Mutation trials on a minibinder against glyoxalase

Target, glyoxalase: MAIKLENVGIAVRDLEAAISFFTDLGLIVVGRDTVSGEWTDTAVGLDGNHSKIAMLHTPDGHGRLELFEYIHPEAIESNATRPNEIGMHRVAFSVDDLDAALEIAARHGCLPLRGVATYEDIYKLTYIRGPSGIIVMLAEELKKA

Starting minibinder, the first reference: MSERFDLDASSPLELALRAEEAIDELLAARDREAMEEFVRAVRRKSPDATAIIRNVLANNYGLDGDVEEFERELRERLAER

Predicted structure:
Amino acid sequence: MAIKLENVGIAVRDLEAAISFFTDLGLIVVGRDTVSGEWTDTAVGLDGNHSKIAMLHTPDGHGRLELFEYIHPEAIESNATRPNEIGMHRVAFSVDDLDAALEIAARHGCLPLRGVATYEDIYKLTYIRGPSGIIVMLAEELKKA
Amino acid sequence: MSERFDLDASSPLELALRAEEAIDELLAARDREAMEEFVRAVRRKSPDATAIIRNVLANNYGLDGDVEEFERELRERLAER
């Protein structure tokens, strides 16, 4: 038996807004679809499952997201969540310019939860509030001379 | 003339941070006059700046809609005291 991480799935309120955010950060849309039918009910454990989906990859193909906007059952809204909530998932990306990425994120109304940290001159990193209130971590590996 | 909410910013990040601070102050004060001042400050911004502020409200506070819907939602939240 072998296993690989296939992707991270994220429910969002507005699929196109989430796509715009991630593509502005540099991800690439590799597919879109609308899914329904008994097979998807079985797979996800919902009755009458009907969703719009988008598949996004980082340019190197290793980071993969599936974004879901639910048509049925109706999406369950949640408030902005804290990183210490049990069951919370977050996705993390390395970027080559964190300051530029934060300006891009801010155009989408996505801000650091508090601020940018520096760890031992090795990393700059922050958690940001992403589209639909999800948590996205952005990190830049600092290069020392 | 004194501006209670300074939304004058040179970058999207600065604008979004100022908006977050202003919204936090507005919600803590629960003051109708402060809410009206905030709405006027937002209405003076360009469409691009207004879109950023709307996204801050939606992503971080669960408040969405255009400026008029935002004003109505704030009035309702302030009235629930």

Every structure and every effect on binding described here is computed, and none is measured in an experiment.

Trial 1. Binder Pro12, in helix 1, rests against target Ala106 and Arg107 and is mutated to Ser. With the reference as the baseline, the mutation leaves predicted affinity about unchanged. Ser12 keeps both contacts and adds a backbone hydrogen bond to target Glu103. Losses elsewhere may offset this: binder Leu13 stops packing against Glu103, and binder Asn59 loses its hydrogen bond to target Gly109. Pro12 stays.

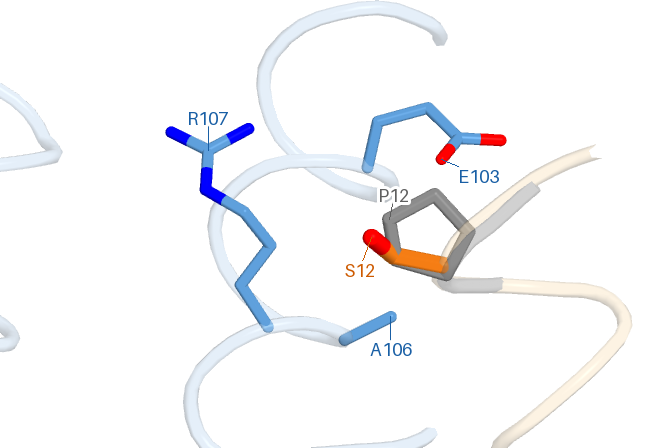
Pro12 to Ser, with the old side chain in gray, the new one in orange, and target Glu103, Ala106 and Arg107 in blue. Dashes in these pictures mark polar contacts in a single prediction; the discussion ignores those that don't recur across predictions.

Trial 2. Binder Pro12, beside target Ala106 and Arg107, is mutated to Arg. Relative to the reference, this makes the design a far poorer predicted binder. The complex cannot be modelled reliably, so there are no new contacts to read. A long, positive side chain may be hard to fit next to target Arg107, which is also positive. The mutation is dropped.

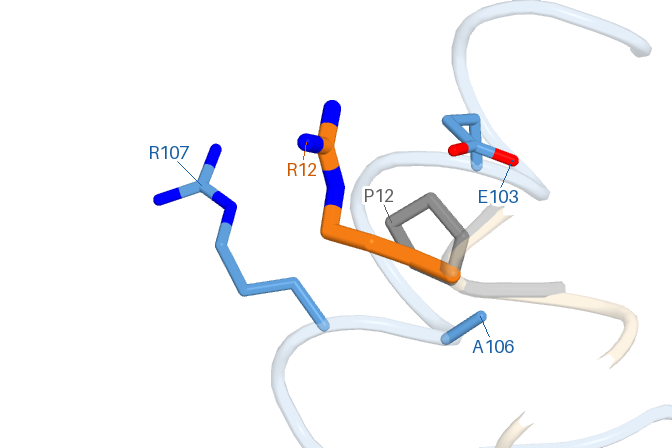
Pro12 to Arg, with target Glu103, Ala106 and Arg107.

Trial 3. At the same contact with target Ala106 and Arg107, the mutation is Pro12 to Ala. Carrying it, the binder is predicted to bind better than the reference. Ala12 keeps both partners, binder Asn59 gains contact with target Pro131, and binder Leu13 no longer packs against target Glu103. Like Ser, Ala is small and has the backbone NH that Pro lacks, but its nonpolar methyl may sit better on the target helix. This design becomes the reference.

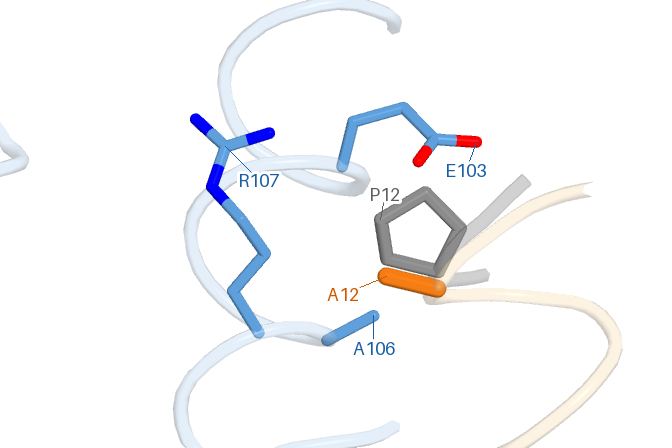
Pro12 to Ala, with target Glu103, Ala106 and Arg107.

Trial 4. Binder Ser11, in the loop before helix 1, only grazes target Glu103 in this reference and is mutated to Arg. Computed scoring against the target places the mutant far below the reference. No dependable binding geometry emerges. Although Arg could in principle pair with a glutamate, its bulk probably does not suit the start of this helix. Ser11 stays.

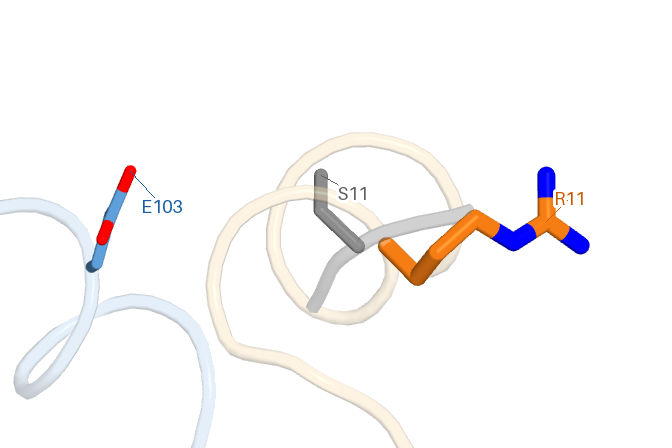
Ser11 to Arg, with target Glu103.

Trial 5. Binder Glu20, in helix 1, lies against target Leu111 and is mutated to Asp. With the reference as the baseline, the mutation lowers predicted affinity. Asp20 still touches Leu111, and binder Asp64 gains a salt bridge with target Arg13. However, binder Ala58 and Asn60 lose hydrogen bonds to target Arg13 and Gly109, respectively, and binder Asn59 leaves target Pro131. The shorter side chain offers less nonpolar surface, which may suit a leucine less well. Glu20 stays.

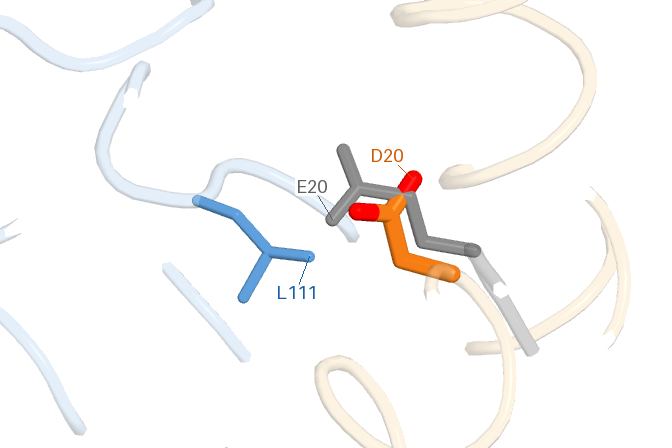
Glu20 to Asp, with target Leu111.

Trial 6. Binder Leu17, in helix 1, also contacts target Leu111 and is mutated to Val. Relative to the reference, this gives a poorer predicted binder. Val17 still reaches Leu111, but binder Asn60 loses its hydrogen bond to target Gly109 and its contact with target Arg129. Val is shorter and less favorable in a helix, so it may cover Leu111 less well. The reference is unchanged.

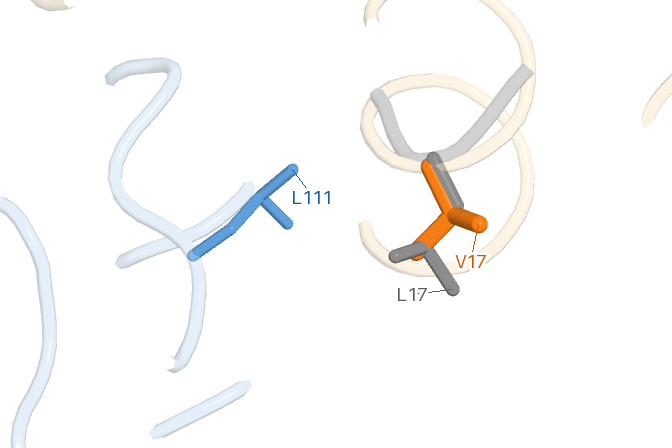
Leu17 to Val, with target Leu111.

Trial 7. Binder Leu17, against target Leu111, is now mutated to Arg. Carrying this mutation, the binder is expected to bind worse than the reference. Arg17 retains the Leu111 contact, while binder Asn60 parts from target Arg129. Together with the Val result, this suggests that touching Leu111 is not enough, and that both the shape and the nonpolar character of leucine matter. Leu17 stays.

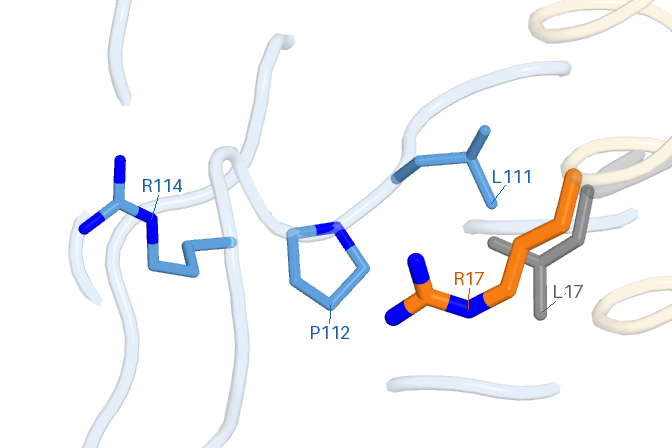
Leu17 to Arg, with target Leu111, Pro112 and Arg114.

Trial 8. Binder Ala16, in helix 1, sets its methyl against target Leu111 and is mutated to Leu. Scoring places the mutant far below the reference in predicted binding. Its position on the target is too uncertain to assign contacts. The likely reason is a tight space in which a larger side chain pushes the two surfaces apart. Ala16 stays.

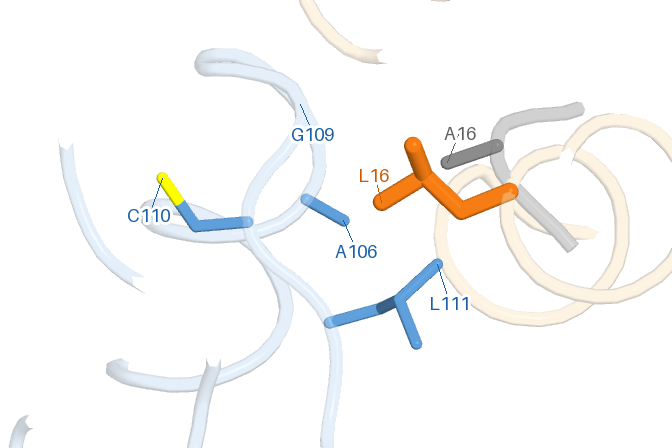
Ala16 to Leu, with target Ala106, Gly109, Cys110 and Leu111.

Trial 9. Binder Gly62, in the loop after helix 3, has no consistent contact with the target and is mutated to Glu. With the reference as the baseline, the mutation raises predicted affinity. Glu62 brushes target Asn79 and Thr81, and binder Val56 gains contact with target Leu111. Binder Ala58 loses its hydrogen bond to target Arg13, and binder Asn59 leaves target Pro131. Replacing a flexible glycine may steady the loop, but the light new contacts do not clearly explain the gain. Glu62 joins Ala12 in the reference.

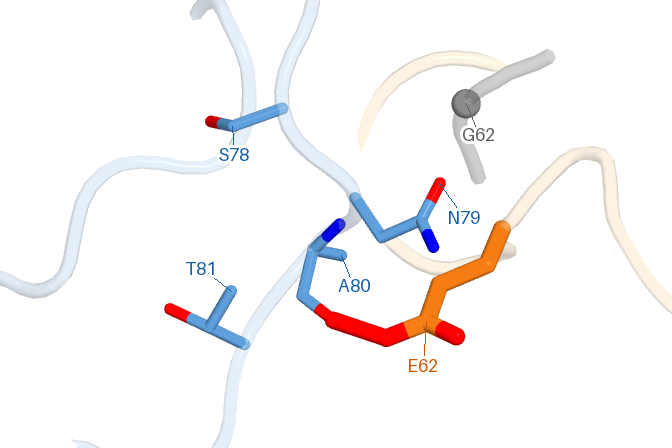
Gly62 to Glu, with target Ser78, Asn79, Ala80 and Thr81.

Trial 10. Binder Ile52, in helix 3, leans on target Arg107 and is mutated to Gln. Relative to the reference, this makes a much poorer predicted binder. Gln52 finds no lasting partner, and the binder shifts on the target. Binder Leu17 and Val56 leave target Leu111, and binder Asn59 loses its hydrogen bond to target Gly109. A nonpolar side chain here probably helps to seat both helices. Ile52 stays.

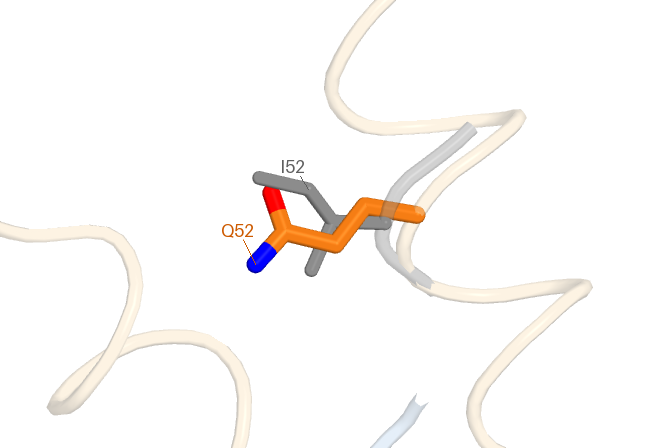
Ile52 to Gln, with the old binder laid onto the new pose and no target residue close enough to draw.

Trial 11. Binder Ala12, which in this reference touches target Ala106 and Arg107 and makes a backbone hydrogen bond to target Glu103, is mutated to Tyr. Carrying Tyr12, the binder is predicted to bind worse than the reference. The packing remains but the hydrogen bond goes, while binder Glu62 gains one to the backbone of target Ala80. The ring may prevent a close approach, consistent with the cost of bulky Arg here. Ala12 stays.

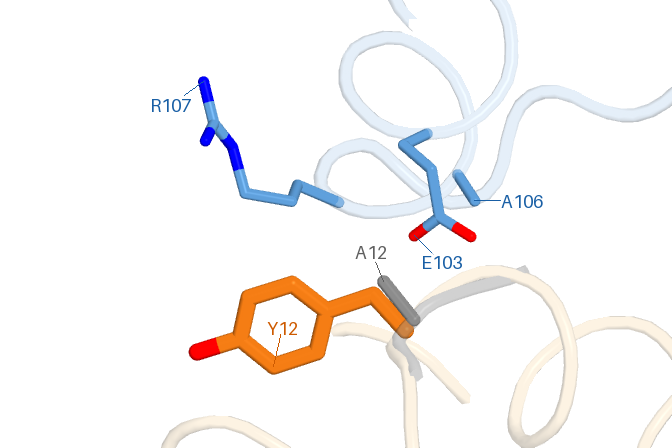
Ala12 to Tyr, with target Glu103, Ala106 and Arg107.

Trial 12. Binder Leu13, in helix 1, covers target Ala106 and hydrogen bonds through its backbone to target Glu103. Computed scoring of Leu13 to Gly places it far below the reference. Gly13 only skims target Glu103, Ala106 and Leu111, and binder Leu17 and Val56 lose Leu111. New backbone hydrogen bonds from binder Ala58 and Asn59 to target Arg13 and Gly133, respectively, do not compensate. Removing the side chain probably leaves a gap and loosens the helix. Leu13 stays.

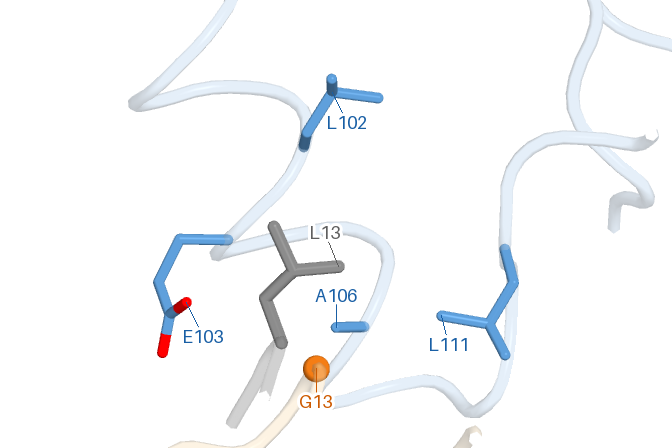
Leu13 to Gly, with target Leu102, Glu103, Ala106 and Leu111.

Trial 13. Binder Asn60, a loop residue that hydrogen bonds to the backbone of target Gly109 and touches target Arg129, is mutated to Leu. The mutation keeps predicted affinity near the reference baseline. Leu60 has no persistent target contact, and the interface rearranges. Among the changes, binder Leu13 reaches target Leu102 and binder Asn55 bonds to the backbone of target Arg107, while binder Asn59 loses its bond to target His108. Gains and losses may roughly cancel. Asn60 stays.

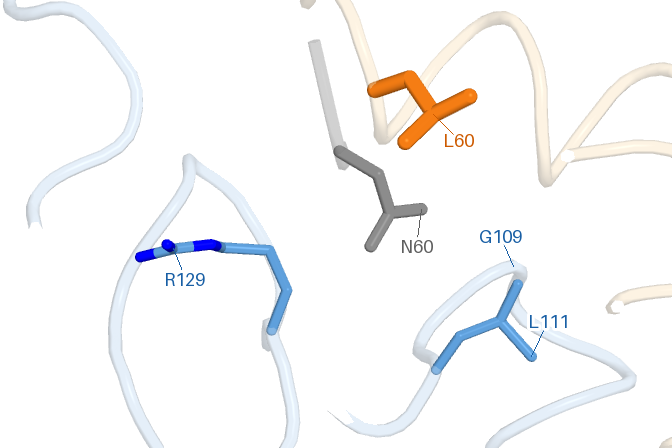
Asn60 to Leu, with target Gly109, Leu111 and Arg129.

Trial 14. Binder Ser11, which hydrogen bonds to target Glu103 in the current reference, is mutated to Tyr. Relative to the reference, this makes a far poorer predicted binder. Tyr11 makes only glancing contact with Glu103, and the hydrogen bond is gone. Taken with the Arg result, this suggests that the position needs a small side chain, perhaps with its hydroxyl close to the backbone. Ser11 stays.

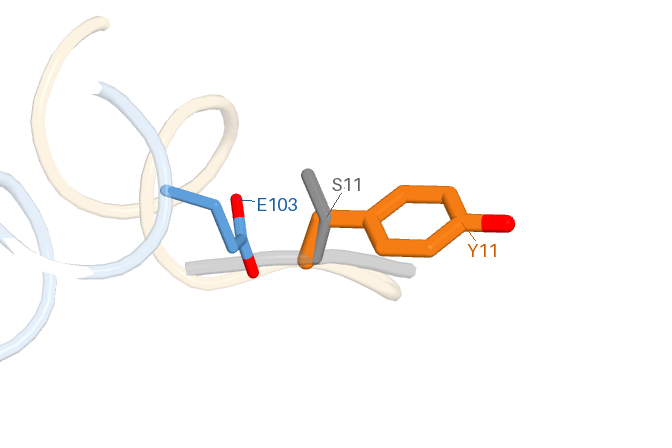
Ser11 to Tyr, with target Glu103.

Trial 15. Binder Ala16, still against target Leu111, is again mutated to Leu, now with Glu62 present. Carrying the mutation, the binder is expected to bind far worse than the reference. Again no trustworthy model of the complex results, so the loop mutation apparently does nothing to relieve the presumed crowding. Ala16 stays.

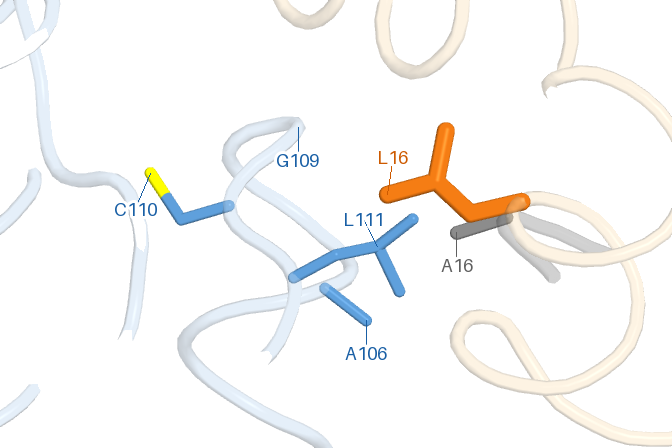
Ala16 to Leu, with target Ala106, Gly109, Cys110 and Leu111.

Trial 16. Binder Val56, in helix 3, sits against target Gly109 and Leu111 and is mutated to Tyr. Scoring places the mutant about level with the reference in predicted binding. Tyr56 keeps both contacts, and binder Ala58 gains a backbone hydrogen bond to target Arg13, but binder Asn60 loses target Gly109 and Arg129. The site seems to have room for a ring, without net benefit. Val56 stays.

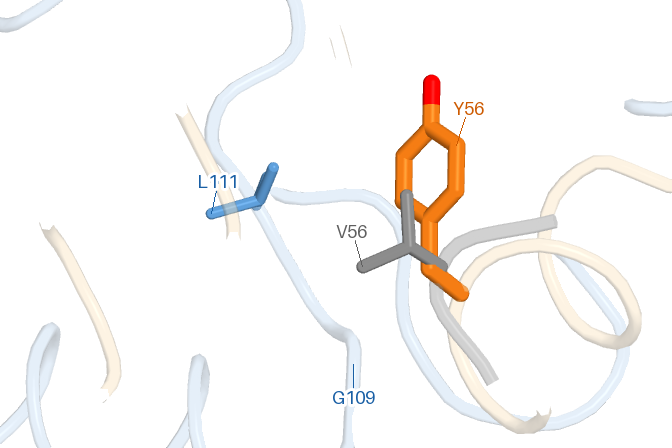
Val56 to Tyr, with target Gly109 and Leu111.

Trial 17. Binder Ala16, in contact with target Leu111, is mutated to Ile. With the reference as the baseline, the mutation sharply lowers predicted affinity. The binder cannot be placed on the target with any certainty. Ile and Leu branch differently yet fare alike, which points to size as the problem. The mutation is dropped.

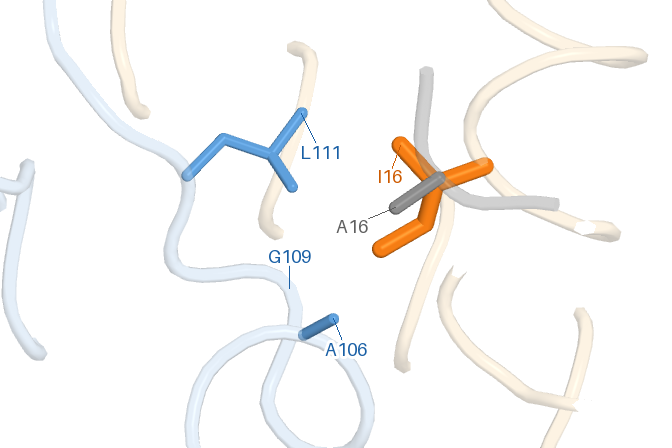
Ala16 to Ile, with target Ala106, Gly109 and Leu111.

Trial 18. Binder Glu20, lying against target Leu111, is mutated to Arg. Relative to the reference, this makes a better predicted binder. Arg20 keeps the Leu111 contact and adds a hydrogen bond to the backbone of target Pro112, though binder Asn59 loses its bond to target Gly109. The long stem of Arg probably covers the leucine while its tip donates to a backbone carbonyl, which the carboxylates of Glu and Asp cannot do. Arg20 is carried into the reference.

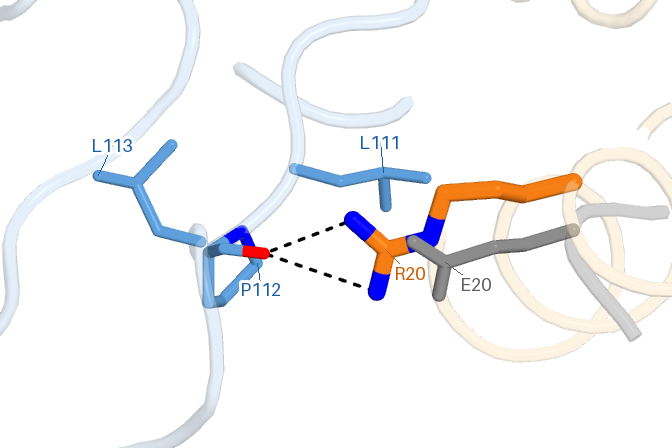
Glu20 to Arg, with target Leu111, Pro112 and Leu113.

Trial 19. Binder Ile52, resting on target Arg107, is mutated to Val. Carrying Val52, the binder is predicted to bind much like the reference. The Arg107 contact persists, and binder Asn55 gains a hydrogen bond to the backbone of that residue. Compared with the Gln result, this suggests that a branched, nonpolar side chain matters more than its exact length. Ile52 stays.

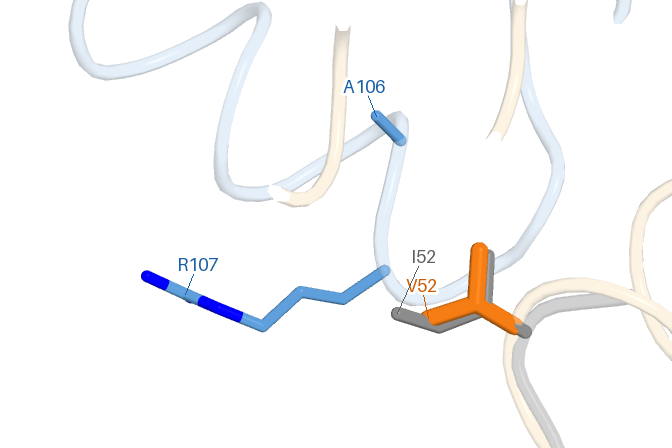
Ile52 to Val, with target Ala106 and Arg107.

The best design overall is the reference from trial 18, which carries Pro12 to Ala, Gly62 to Glu and Glu20 to Arg. It is predicted to bind far better than the starting design, and its interface is modelled with confidence.

Final sequence: MSERFDLDASSALELALRAREAIDELLAARDREAMEEFVRAVRRKSPDATAIIRNVLANNYELDGDVEEFERELRERLAER

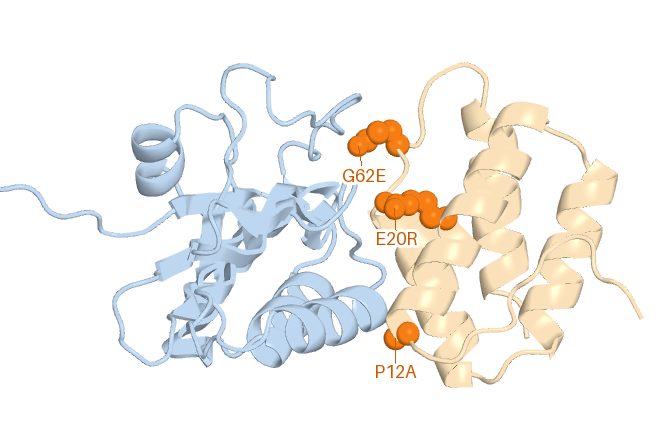
The whole final complex, with the target in pale blue, the binder in pale orange, and side chains that differ from the start as orange spheres.

The predictions favor a binder that fits closely against the target helix bearing Glu103, Ala106 and Arg107 and the following loop around Leu111. At the start of binder helix 1, they favor small residues, Ser11 and Ala12, followed by Leu13. All three hydrogen bond to target Glu103, the latter two through their backbones. Around target Leu111, they favor a small Ala16, a nonpolar Leu17 and a long hydrogen bond donor, Arg20, that reaches the backbone of target Pro112.

On binder helix 3, the predictions favor Ile or Val at position 52 against target Arg107, while position 56 accepts Val or Tyr. Binder Asn55 touches target His108, and binder Asn59 bonds to the backbones of target His108 and Ser132, but neither is tested by mutation. In the following binder loop, position 60 tolerates Leu, and Glu is preferred to Gly at 62.

The binder changes that the predictions advise against are bulky side chains at 11, 12 and 16, loss of the side chain at 13, Val or Arg at 17, Asp at 20, and polar Gln at 52.